Biochemist: The target is the pre-rRNA-processing protein TSR2 homolog from Pentapetalae: MEPINVEKSRHGCLEQGISAVLSRWNGLEMAVQNQWGGRDSTRKAQQLSADILSWFSQSKAPPYVEDLENLLHERMLLSFNTDIEDGSIEEISNLNLECGRTIDDCT

The starting nanobody, numbered sequentially along its chain, is: QVQLVESGGGLVQAGGSLRLSCAASGIIFTDVSMAWYRQDPGKQRALVARIYRKGPTLYDDSVKGRFTISRDNAKNTVHLQMNSLKPEDTAVYYCNAYDYKYKRDYWGQGTQVTVSS

In silico complex, binder last:
Amino acid sequence: MEPINVEKSRHGCLEQGISAVLSRWNGLEMAVQNQWGGRDSTRKAQQLSADILSWFSQSKAPPYVEDLENLLHERMLLSFNTDIEDGSIEEISNLNLECGRTIDDCT
Amino acid sequence: QVQLVESGGGLVQAGGSLRLSCAASGIIFTDVSMAWYRQDPGKQRALVARIYRKGPTLYDDSVKGRFTISRDNAKNTVHLQMNSLKPEDTAVYYCNAYDYKYKRDYWGQGTQVTVSS
């Protein structure tokens, strides 16, 4: 029997999955280590994780991968003044979408 | 032919509010993200806010908590509610549509926002 707080449990699991994907992203790690976002670089990286989680929570239908790619590109540019063109935005976008598709596996 | 027509700019005192509107025609509105950019003299246009096809939003840090972007897909419009305006918000504001199918940006002609002390 699923607990009455199934959505809250899956939200925490999704958050952990998104954080794990972002922690493996060399472009983001470089941006934080070199403080390309200034003194707030660590906070800005944490905010990116929250933005992606919010994206899944605000949408009733699955997000388009291209929209998530655009979000990542614009966040990196706005927060870190970094234009990432090495294909990693596409890879990270697909991994985050997979987190959303496998949320039921978080039981 | 794609057209983006901005309105709602003008002169306002610091602390005041403005609501920018942009009407889009010649595009499939549900296929585009919509945004507001600003341009200062001698600089490139800078993103202020974007609203994506499914409703998520992105804001520049300088406007978070003061500006709200929204879209009305039935009327093919995007809005920027600008509250707690500061003299630093003075700029030309441009409506932007990004069409994911054709990977093209479309731009309005711009509307002036002037915030006096």
């Amino acid at each position: 029997m699923e607990p009455i707080n199934v959505e809250k449990s899956r939200h925490g699991c999704l958050e952990q999955g998104i954080s794990a994907v972002l922690s493996r992203w060399n472009g983001l790690e470089m941006a934080v280590q070199n403080q390309w976002g200034g003194r707030d670089s660590t906070r800005k990286a944490q905010q990116l994780s929250a933005d992606i989680l919010s994206w899944f929570s605000q949408s009733k239908a699955p997000p388009y991968v291209e929209d998530l790619e655009n979000l990542l590109h614009e966040r990196m540019l706005l927060s870190f003044n970094t234009d990432i063109e090495d294909g990693s935005i596409e890879e990270i976008s697909n991994l985050n979408l997979e987190c959303g598709r496998t949320i039921d596996d978080c039981t | 032919q794609v057209q983006l027509v901005e309105s709602g700019g003008g002169l306002v005192q610091a602390g005041g509010s403005l609501r920018l509107s942009c009407a889009a025609s010649g595009i499939i509105f549900t296929d585009v993200s919509m945004a507001w950019y600003r341009q200062d003299p001698g600089k490139q246009r800078a993103l202020v806010a974007r609203i994506y096809r499914k409703g998520p939003t992105l804001y520049d840090d300088s406007v978070k908590g003061r500006f709200t972007i929204s879209r009305d897909n039935a009327k093919n419009t995007v809005h920027l509610q600008m509250n707690s305006l500061k003299p630093e918000d003075t700029a030309v504001y441009y409506c932007n549509a990004y069409d994911y199918k054709y990977k093209r940006d479309y731009w309005g002609q711009g509307t002036q926002v002037t915030v006096s002390s």

Structural biologist: Every structure and binding outcome here comes from computation, not from experimental measurement.

Biochemist: The first round makes T57R in the binder's CDR2. Estimate whether it improves, impairs or maintains binding.

Structural biologist: It likely impairs binding, so the starting sequence remains the working design. T57 only grazes the target's Q58, yet with arginine there is no reliable pose. A long, charged side chain may fit poorly here, but so faint a contact explains little.

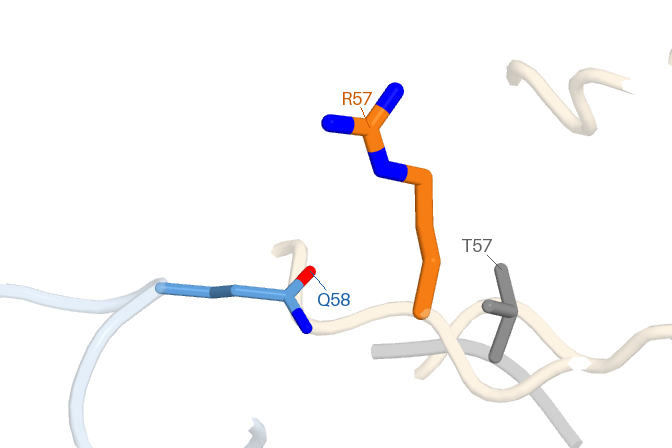
T57R near the target's Q58, with the old side chain gray, the new one orange and target residues blue. Here and below, any dashes link polar atoms that lie close in one sampled model; a bond that most other predictions lack is treated as absent in the text.

Biochemist: Are R50H and Y52L in CDR2, with Y100R in CDR3, bad news for binding?

Structural biologist: Yes, predicted binding suffers badly. In the working design, R50 forms a salt bridge with the target's E74. Y52 lies against the target's W55, D67, N70 and L71 and hydrogen-bonds to E74, while Y100 contacts E66, D67 and N70. The variant has no dependable pose, and the blame can't be divided.

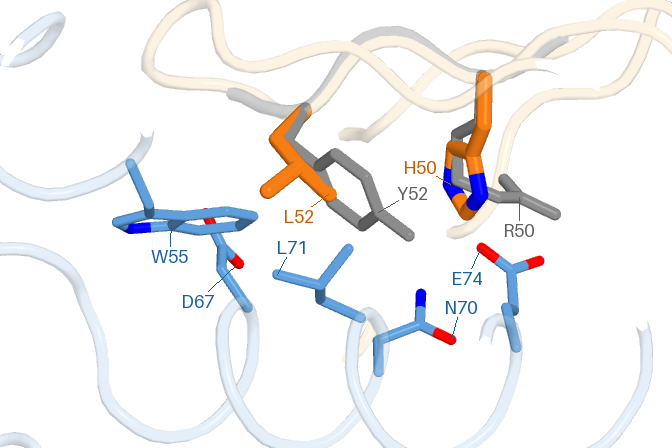
Y52L and R50H laid onto the earlier pose, near the target's W55, N70, L71 and E74.

Biochemist: Could R50H, Y52S and R53Q give the binder a tighter hold?

Structural biologist: No, the predicted hold is far looser, with no settled pose. R53 normally rests on the target's Y64 and pairs with D67. Removing two arginines and an aromatic ring probably leaves little to complement this acidic helix.

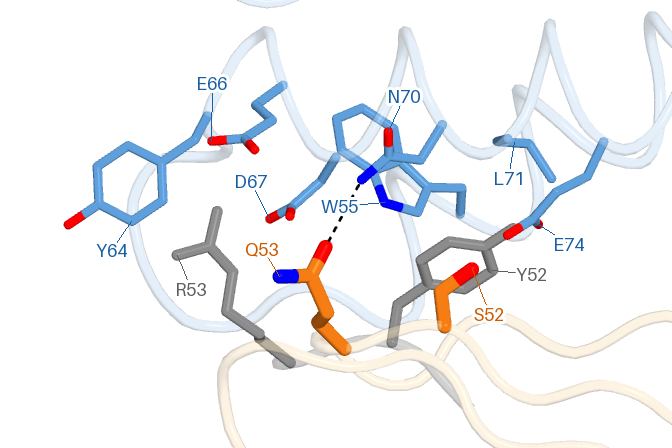
Y52S and R53Q with target residues including W55, Y64, D67 and E74.

Biochemist: How does binding shift, if at all, with R50Q alone?

Structural biologist: It shifts sharply downward in the prediction, and the pose becomes uncertain. Glutamine can hydrogen-bond, but it is shorter than arginine and neutral. I infer that the salt bridge to the target's E74 is an anchor.

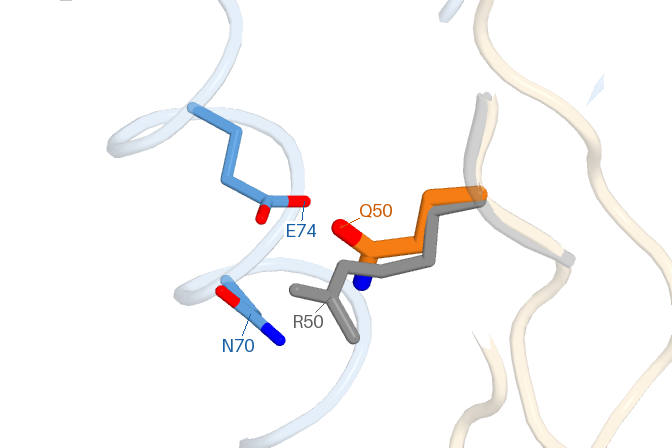
R50Q laid onto the earlier pose, beside the target's N70 and E74.

Biochemist: Does L58F, in CDR2, tend to improve or spoil binding?

Structural biologist: It is predicted to spoil it. The binder's L58 nestles against the target's L71, E74 and L78. Phenylalanine is also hydrophobic but yields no trustworthy pose, so this patch may prefer leucine's shape to a larger, flat ring.

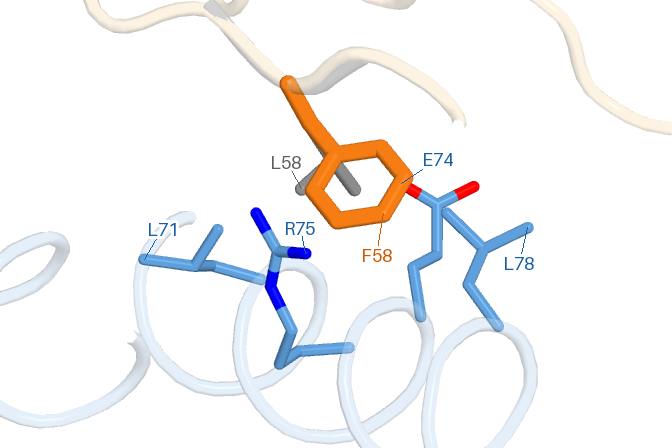
L58F laid onto the earlier pose, among the target's L71, E74, R75 and L78.

Biochemist: Explain what Y52W, K54Y and L58Y together do to binding.

Structural biologist: They severely impair predicted binding. K54, in CDR2, touches the target's P62 and Y64 and hydrogen-bonds to the P62 backbone. All three replacements are bulkier, so crowding is plausible, but without a credible pose I can't locate it.

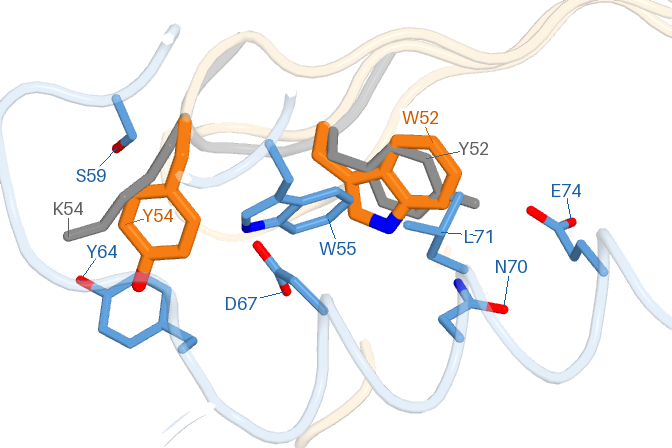
Y52W and K54Y laid onto the earlier pose, near the target's W55, Y64, N70 and L71.

Biochemist: What is your estimate for K54Q with the CDR3 mutations Y100H and K103Q?

Structural biologist: They likely improve binding, and this becomes the working design. Q54 keeps the hydrogen bond to the target's P62 backbone, adds others to W55 and the Y64 backbone, and lies against P63 and Y64. Its amide both donates and accepts hydrogen bonds, which suits an exposed loop backbone.

H100 retains tyrosine's contacts but hydrogen-bonds to the target's D67 instead of N70, and R53 gains a salt bridge to E66. Position 103 has no lasting contact before or after. No single mutation can claim the gain.

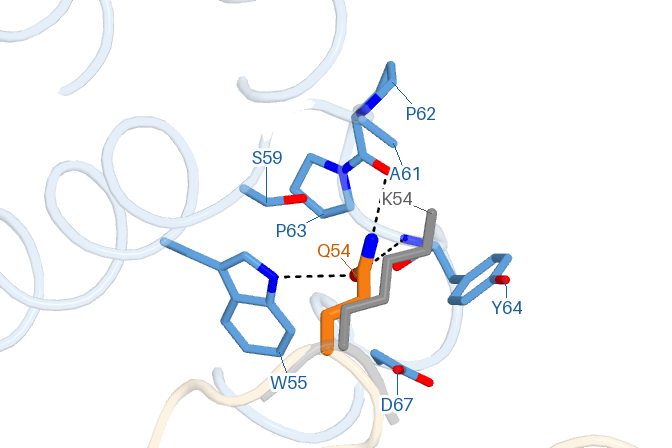
K54Q beside the target's W55, P62, P63 and Y64.

Biochemist: Is K101Y, in CDR3, bad news?

Structural biologist: No, predicted binding rises, and Y101 joins the working design. Neither the lysine nor the tyrosine touches the target consistently at this stage, so the contacts don't explain the gain.

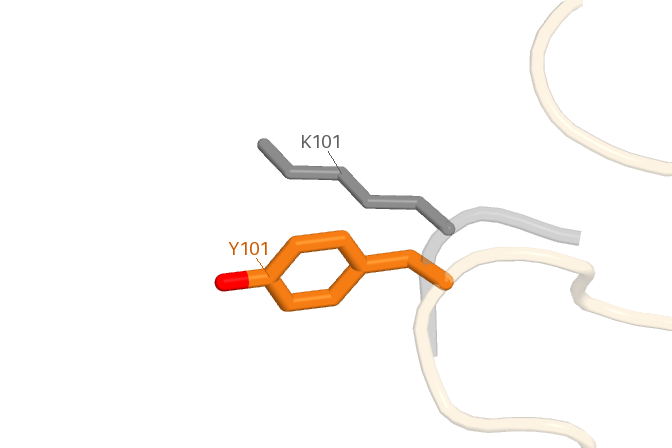
K101Y, with no target residue close enough to draw.

Biochemist: Could Y52N and R53K, with Y98I in CDR3, tighten the hold?

Structural biologist: No, the modelled hold is much looser, with no clear pose. Y52 now hydrogen-bonds to the target's N70 and L71 backbone, R53 bridges E66 and D67, and Y98 just brushes N70. Asparagine lacks the ring's broad surface, and lysine keeps the charge without arginine's forked tip. Either could matter.

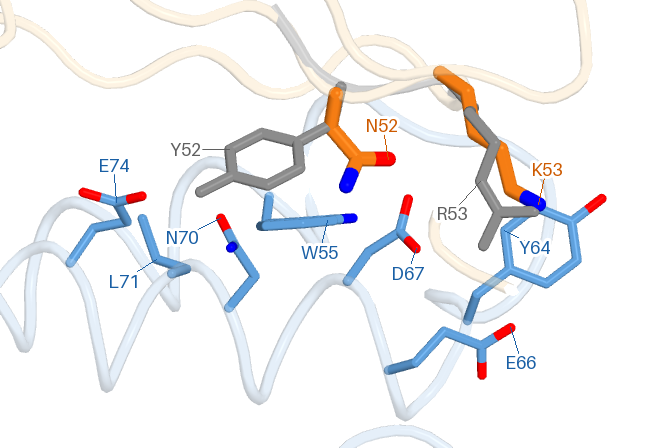
Y52N and R53K laid onto the earlier pose, near the target's W55, E66, D67 and N70.

Biochemist: Which way does binding shift with R50T, R53E and L58H?

Structural biologist: Steeply downward, by prediction, and no pose is convincing. The arginines that pair with the target's E74, E66 and D67 are gone, and E53 would bring a negative charge toward acids. Histidine also puts a polar ring where leucine meets the target's L71.

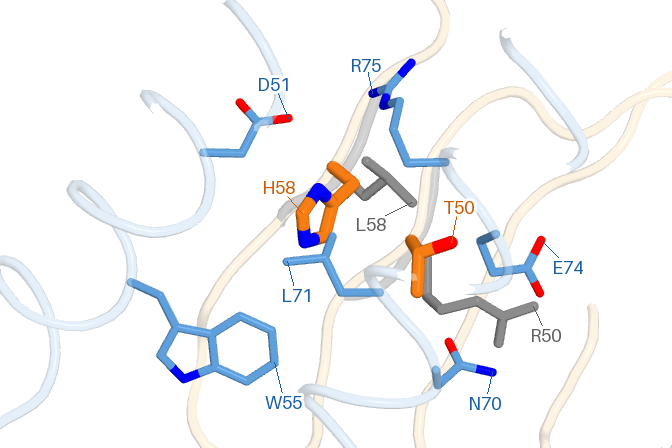
L58H and R50T laid onto the earlier pose, near the target's L71, E74 and R75.

Biochemist: Do Q54P, Y98R and Y101S tend to help or spoil binding?

Structural biologist: They spoil predicted binding badly. P54 touches the target's S59 and D67, but proline cannot donate hydrogen bonds, and glutamine's links to the P62 and Y64 backbone vanish. R98 only skims N70 and E74, and S101 has no stable contact.

Elsewhere, Y52 loses its bond to the target's N70, H100 leaves E66, and the binder's K64 approaches the like-charged target R75. The damage may be shared, especially as the helpful Y101 is gone.

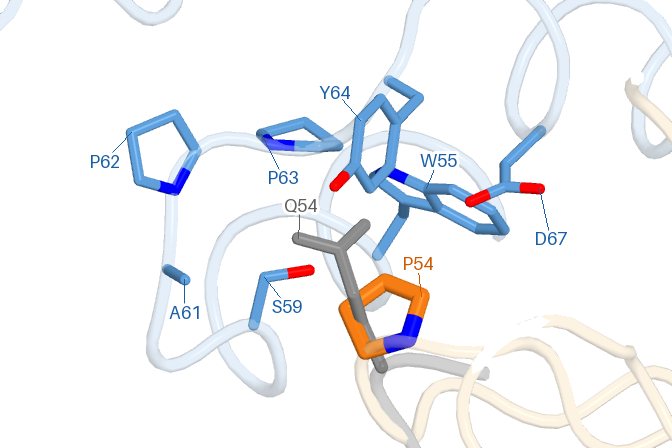
Q54P with the target's S59, P62, Y64 and D67.

Biochemist: Explain the effect of I28T in CDR1, Y59Q in CDR2 and Y98K in CDR3.

Structural biologist: They enhance predicted binding, and all three enter the working design. Their own contacts hardly change: position 28 has no regular partner, 59 keeps its backbone hydrogen bond to the target's R75, and 98 still grazes N70. Elsewhere, Q54 regains a bond to the target's W55 that had lapsed, L58 meets R75, and the binder's framework D61 bonds to S79. The benefit may be indirect, and I can't assign it to one mutation.

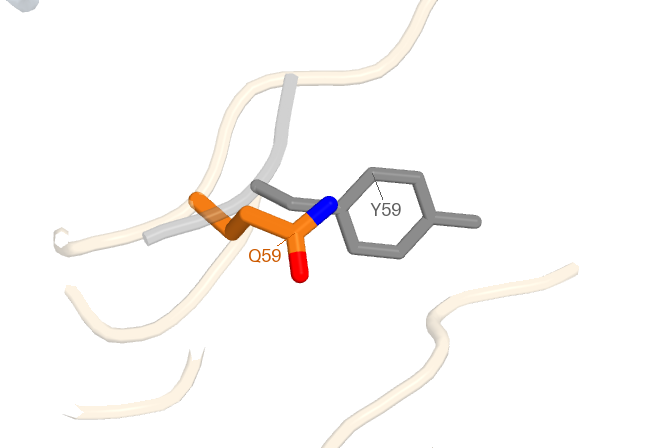
Y59Q, with no target residue near enough to show.

Biochemist: Estimate the effect of R53T, L58I and H100S.

Structural biologist: They likely impair binding greatly. T53 hydrogen-bonds to the target's D67 but forms neither salt bridge. I58 keeps E74, R75 and L78 but loses L71, and S100 reaches only E66. Y52 also loses its contact with the target's W55 and bonds to E74 instead of N70, while Q54's bond to W55 breaks. The interface seems to loosen broadly.

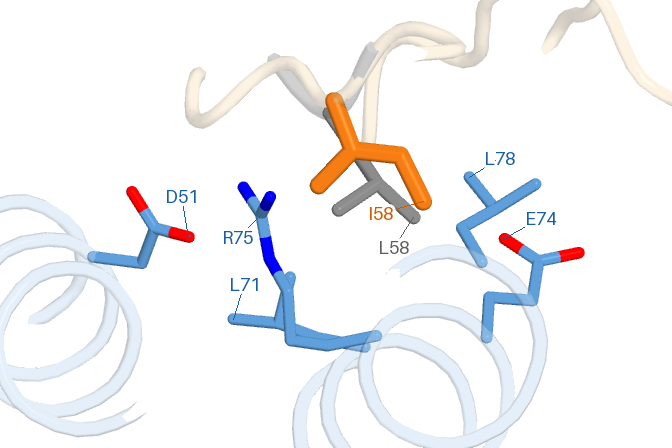
L58I among the target's L71, E74, R75 and L78.

Biochemist: Are R50K, Y52F and L58Q bad news?

Structural biologist: Yes, predicted binding suffers heavily, and the pose is unresolved. Lysine may meet the target's E74 less well than arginine does, phenylalanine lacks tyrosine's hydrogen-bonding hydroxyl, and glutamine is polar for a spot between the target's L71 and L78. This round can't separate those possibilities.

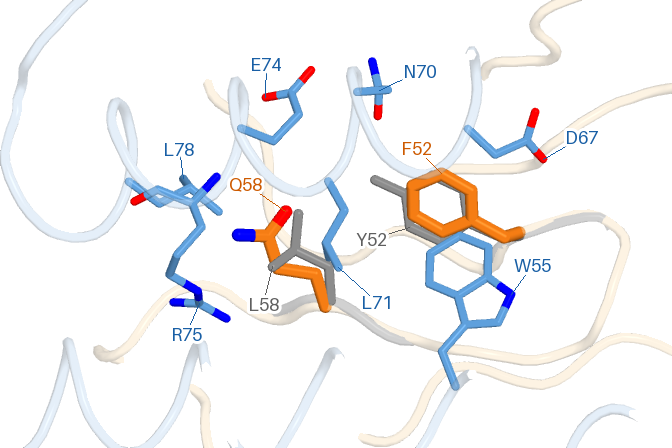
Y52F and L58Q laid onto the earlier pose, near the target's W55, N70, L71 and L78.

Biochemist: Could R50Q, L58H and H100Q give a tighter hold?

Structural biologist: No, a far looser one is expected, with no reliable pose. R50Q, which removes the salt bridge to the target's E74, was very damaging alone. That leaves us learning little about replacing L58 on the hydrophobic patch or H100 beside the target's E66, D67 and N70.

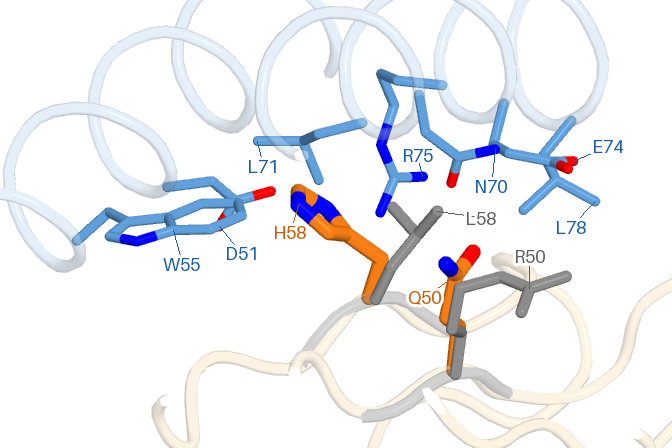
L58H and R50Q laid onto the earlier pose, near the target's L71, E74 and L78.

Biochemist: How does binding shift with Y52R, Q54K and P56T?

Structural biologist: Far downward in the model, which settles on no pose. All three original residues engage the target's W55: Y52 and the CDR2 residue P56 rest against it, and Q54 hydrogen-bonds to it. Changing them together plausibly dismantles that cradle, and losing proline may also relax the loop.

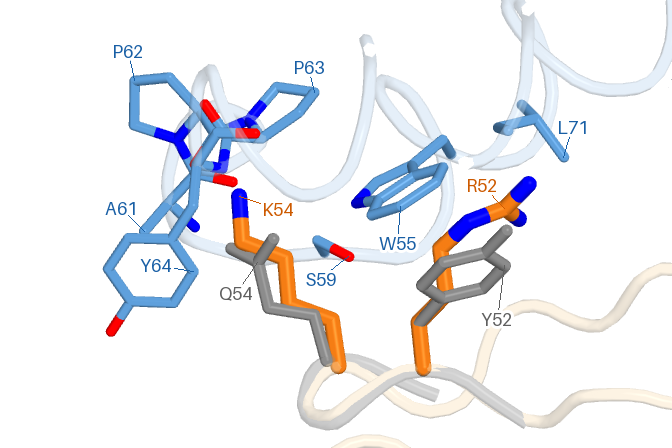
Y52R and Q54K laid onto the earlier pose, near the target's W55, P62, Y64 and L71.

Biochemist: Do R53K, Q54K and P56S tend to improve or spoil binding?

Structural biologist: They spoil it severely in the prediction, leaving the pose in doubt. The starting design has a pose with K54, so that lysine is unlikely to be the whole cause. Weaker pairing with the target's E66 and D67, or loss of proline against W55, may contribute.

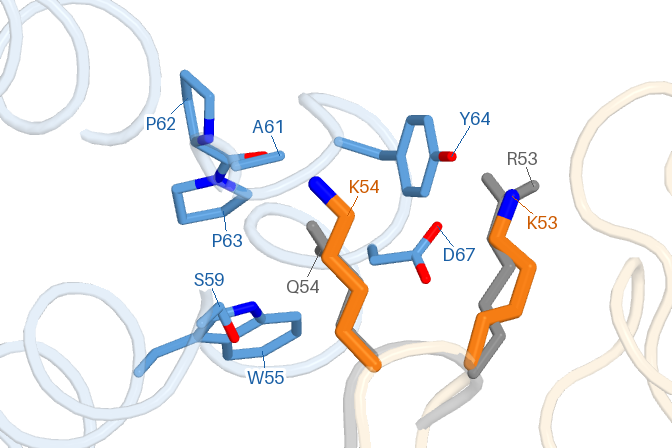
Q54K and R53K laid onto the earlier pose, near the target's W55, P62, Y64 and D67.

Biochemist: Explain what Y52L does by itself.

Structural biologist: It greatly impairs predicted binding, and no firm pose emerges. Leucine is hydrophobic, but it lacks both the ring that spans the target's W55, D67, N70 and L71 and the hydroxyl for hydrogen bonding. Tyrosine probably matters because it offers both.

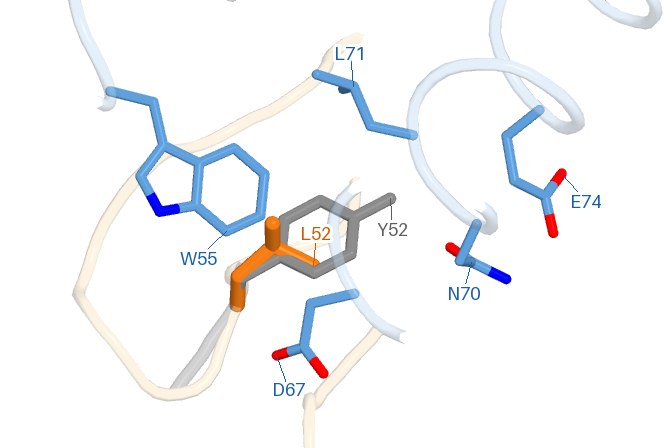
Y52L laid onto the earlier pose, among the target's W55, D67, N70, L71 and E74.

Biochemist: Estimate whether R53T alone improves, impairs or maintains binding.

Structural biologist: It likely impairs binding greatly. Threonine hydrogen-bonds to the target's D67 but gives up the Y64 contact and the salt bridges to E66 and D67. Y52 loses its bonds to the target's N70 and L71 backbone and bonds to E74 instead, and new contacts from R50 to E74 and P56 to D51 don't compensate. R53 therefore seems both to pair with the acids and to help position its neighbor.

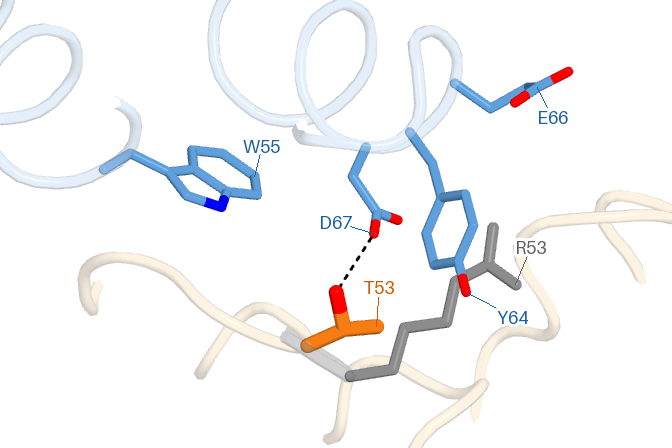
R53T with the target's W55, Y64, E66 and D67.

Biochemist: Which design comes out best overall?

Structural biologist: The working design from round twelve, carrying I28T, K54Q, Y59Q, Y98K, Y100H, K101Y and K103Q. Its modelled interface is confident, and it is predicted to bind far better than the start: QVQLVESGGGLVQAGGSLRLSCAASGITFTDVSMAWYRQDPGKQRALVARIYRQGPTLQDDSVKGRFTISRDNAKNTVHLQMNSLKPEDTAVYYCNAKDHYYQRDYWGQGTQVTVSS

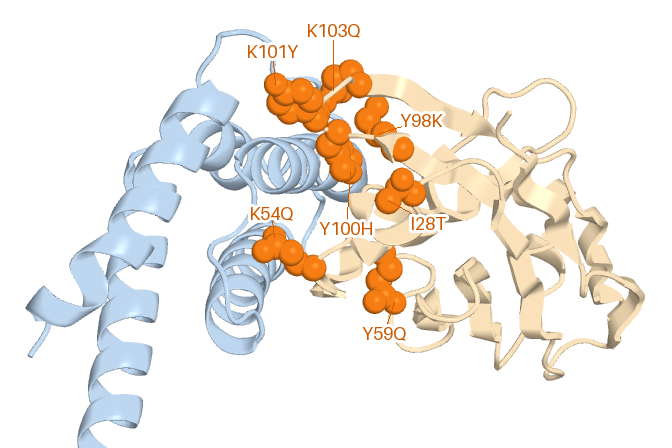
The whole final complex, target pale blue and binder pale orange, with side chains that differ from the start as orange spheres.

Biochemist: What does this target want from a binder?

Structural biologist: The predictions favor a CDR2 built around R50, Y52 and R53: arginines facing the target's E74 and its E66 and D67, and a tyrosine lying between W55 and the helix bearing N70 and L71. Single mutations support all three. They also favor leucine over phenylalanine at 58, against the target's L71 and L78, and threonine over arginine at 57.

With less isolated evidence, they favor a hydrogen-bonding amide at 54 for the target's P62 to Y64 loop, proline at 56 against W55, and histidine at 100 beside E66, D67 and N70. Tyrosine helps at 101, and it touches the target's E66 in the final model. The framework adds support, with L47 and D60 on the target's L78, D61 pairing with K44 and R75, and K64 bonding to Q47.

The changes to avoid, on these predictions, are removing the positive charge at 50 or 53, replacing Y52, and adding bulk at 57 or 58. The computed gains all come with that core left intact.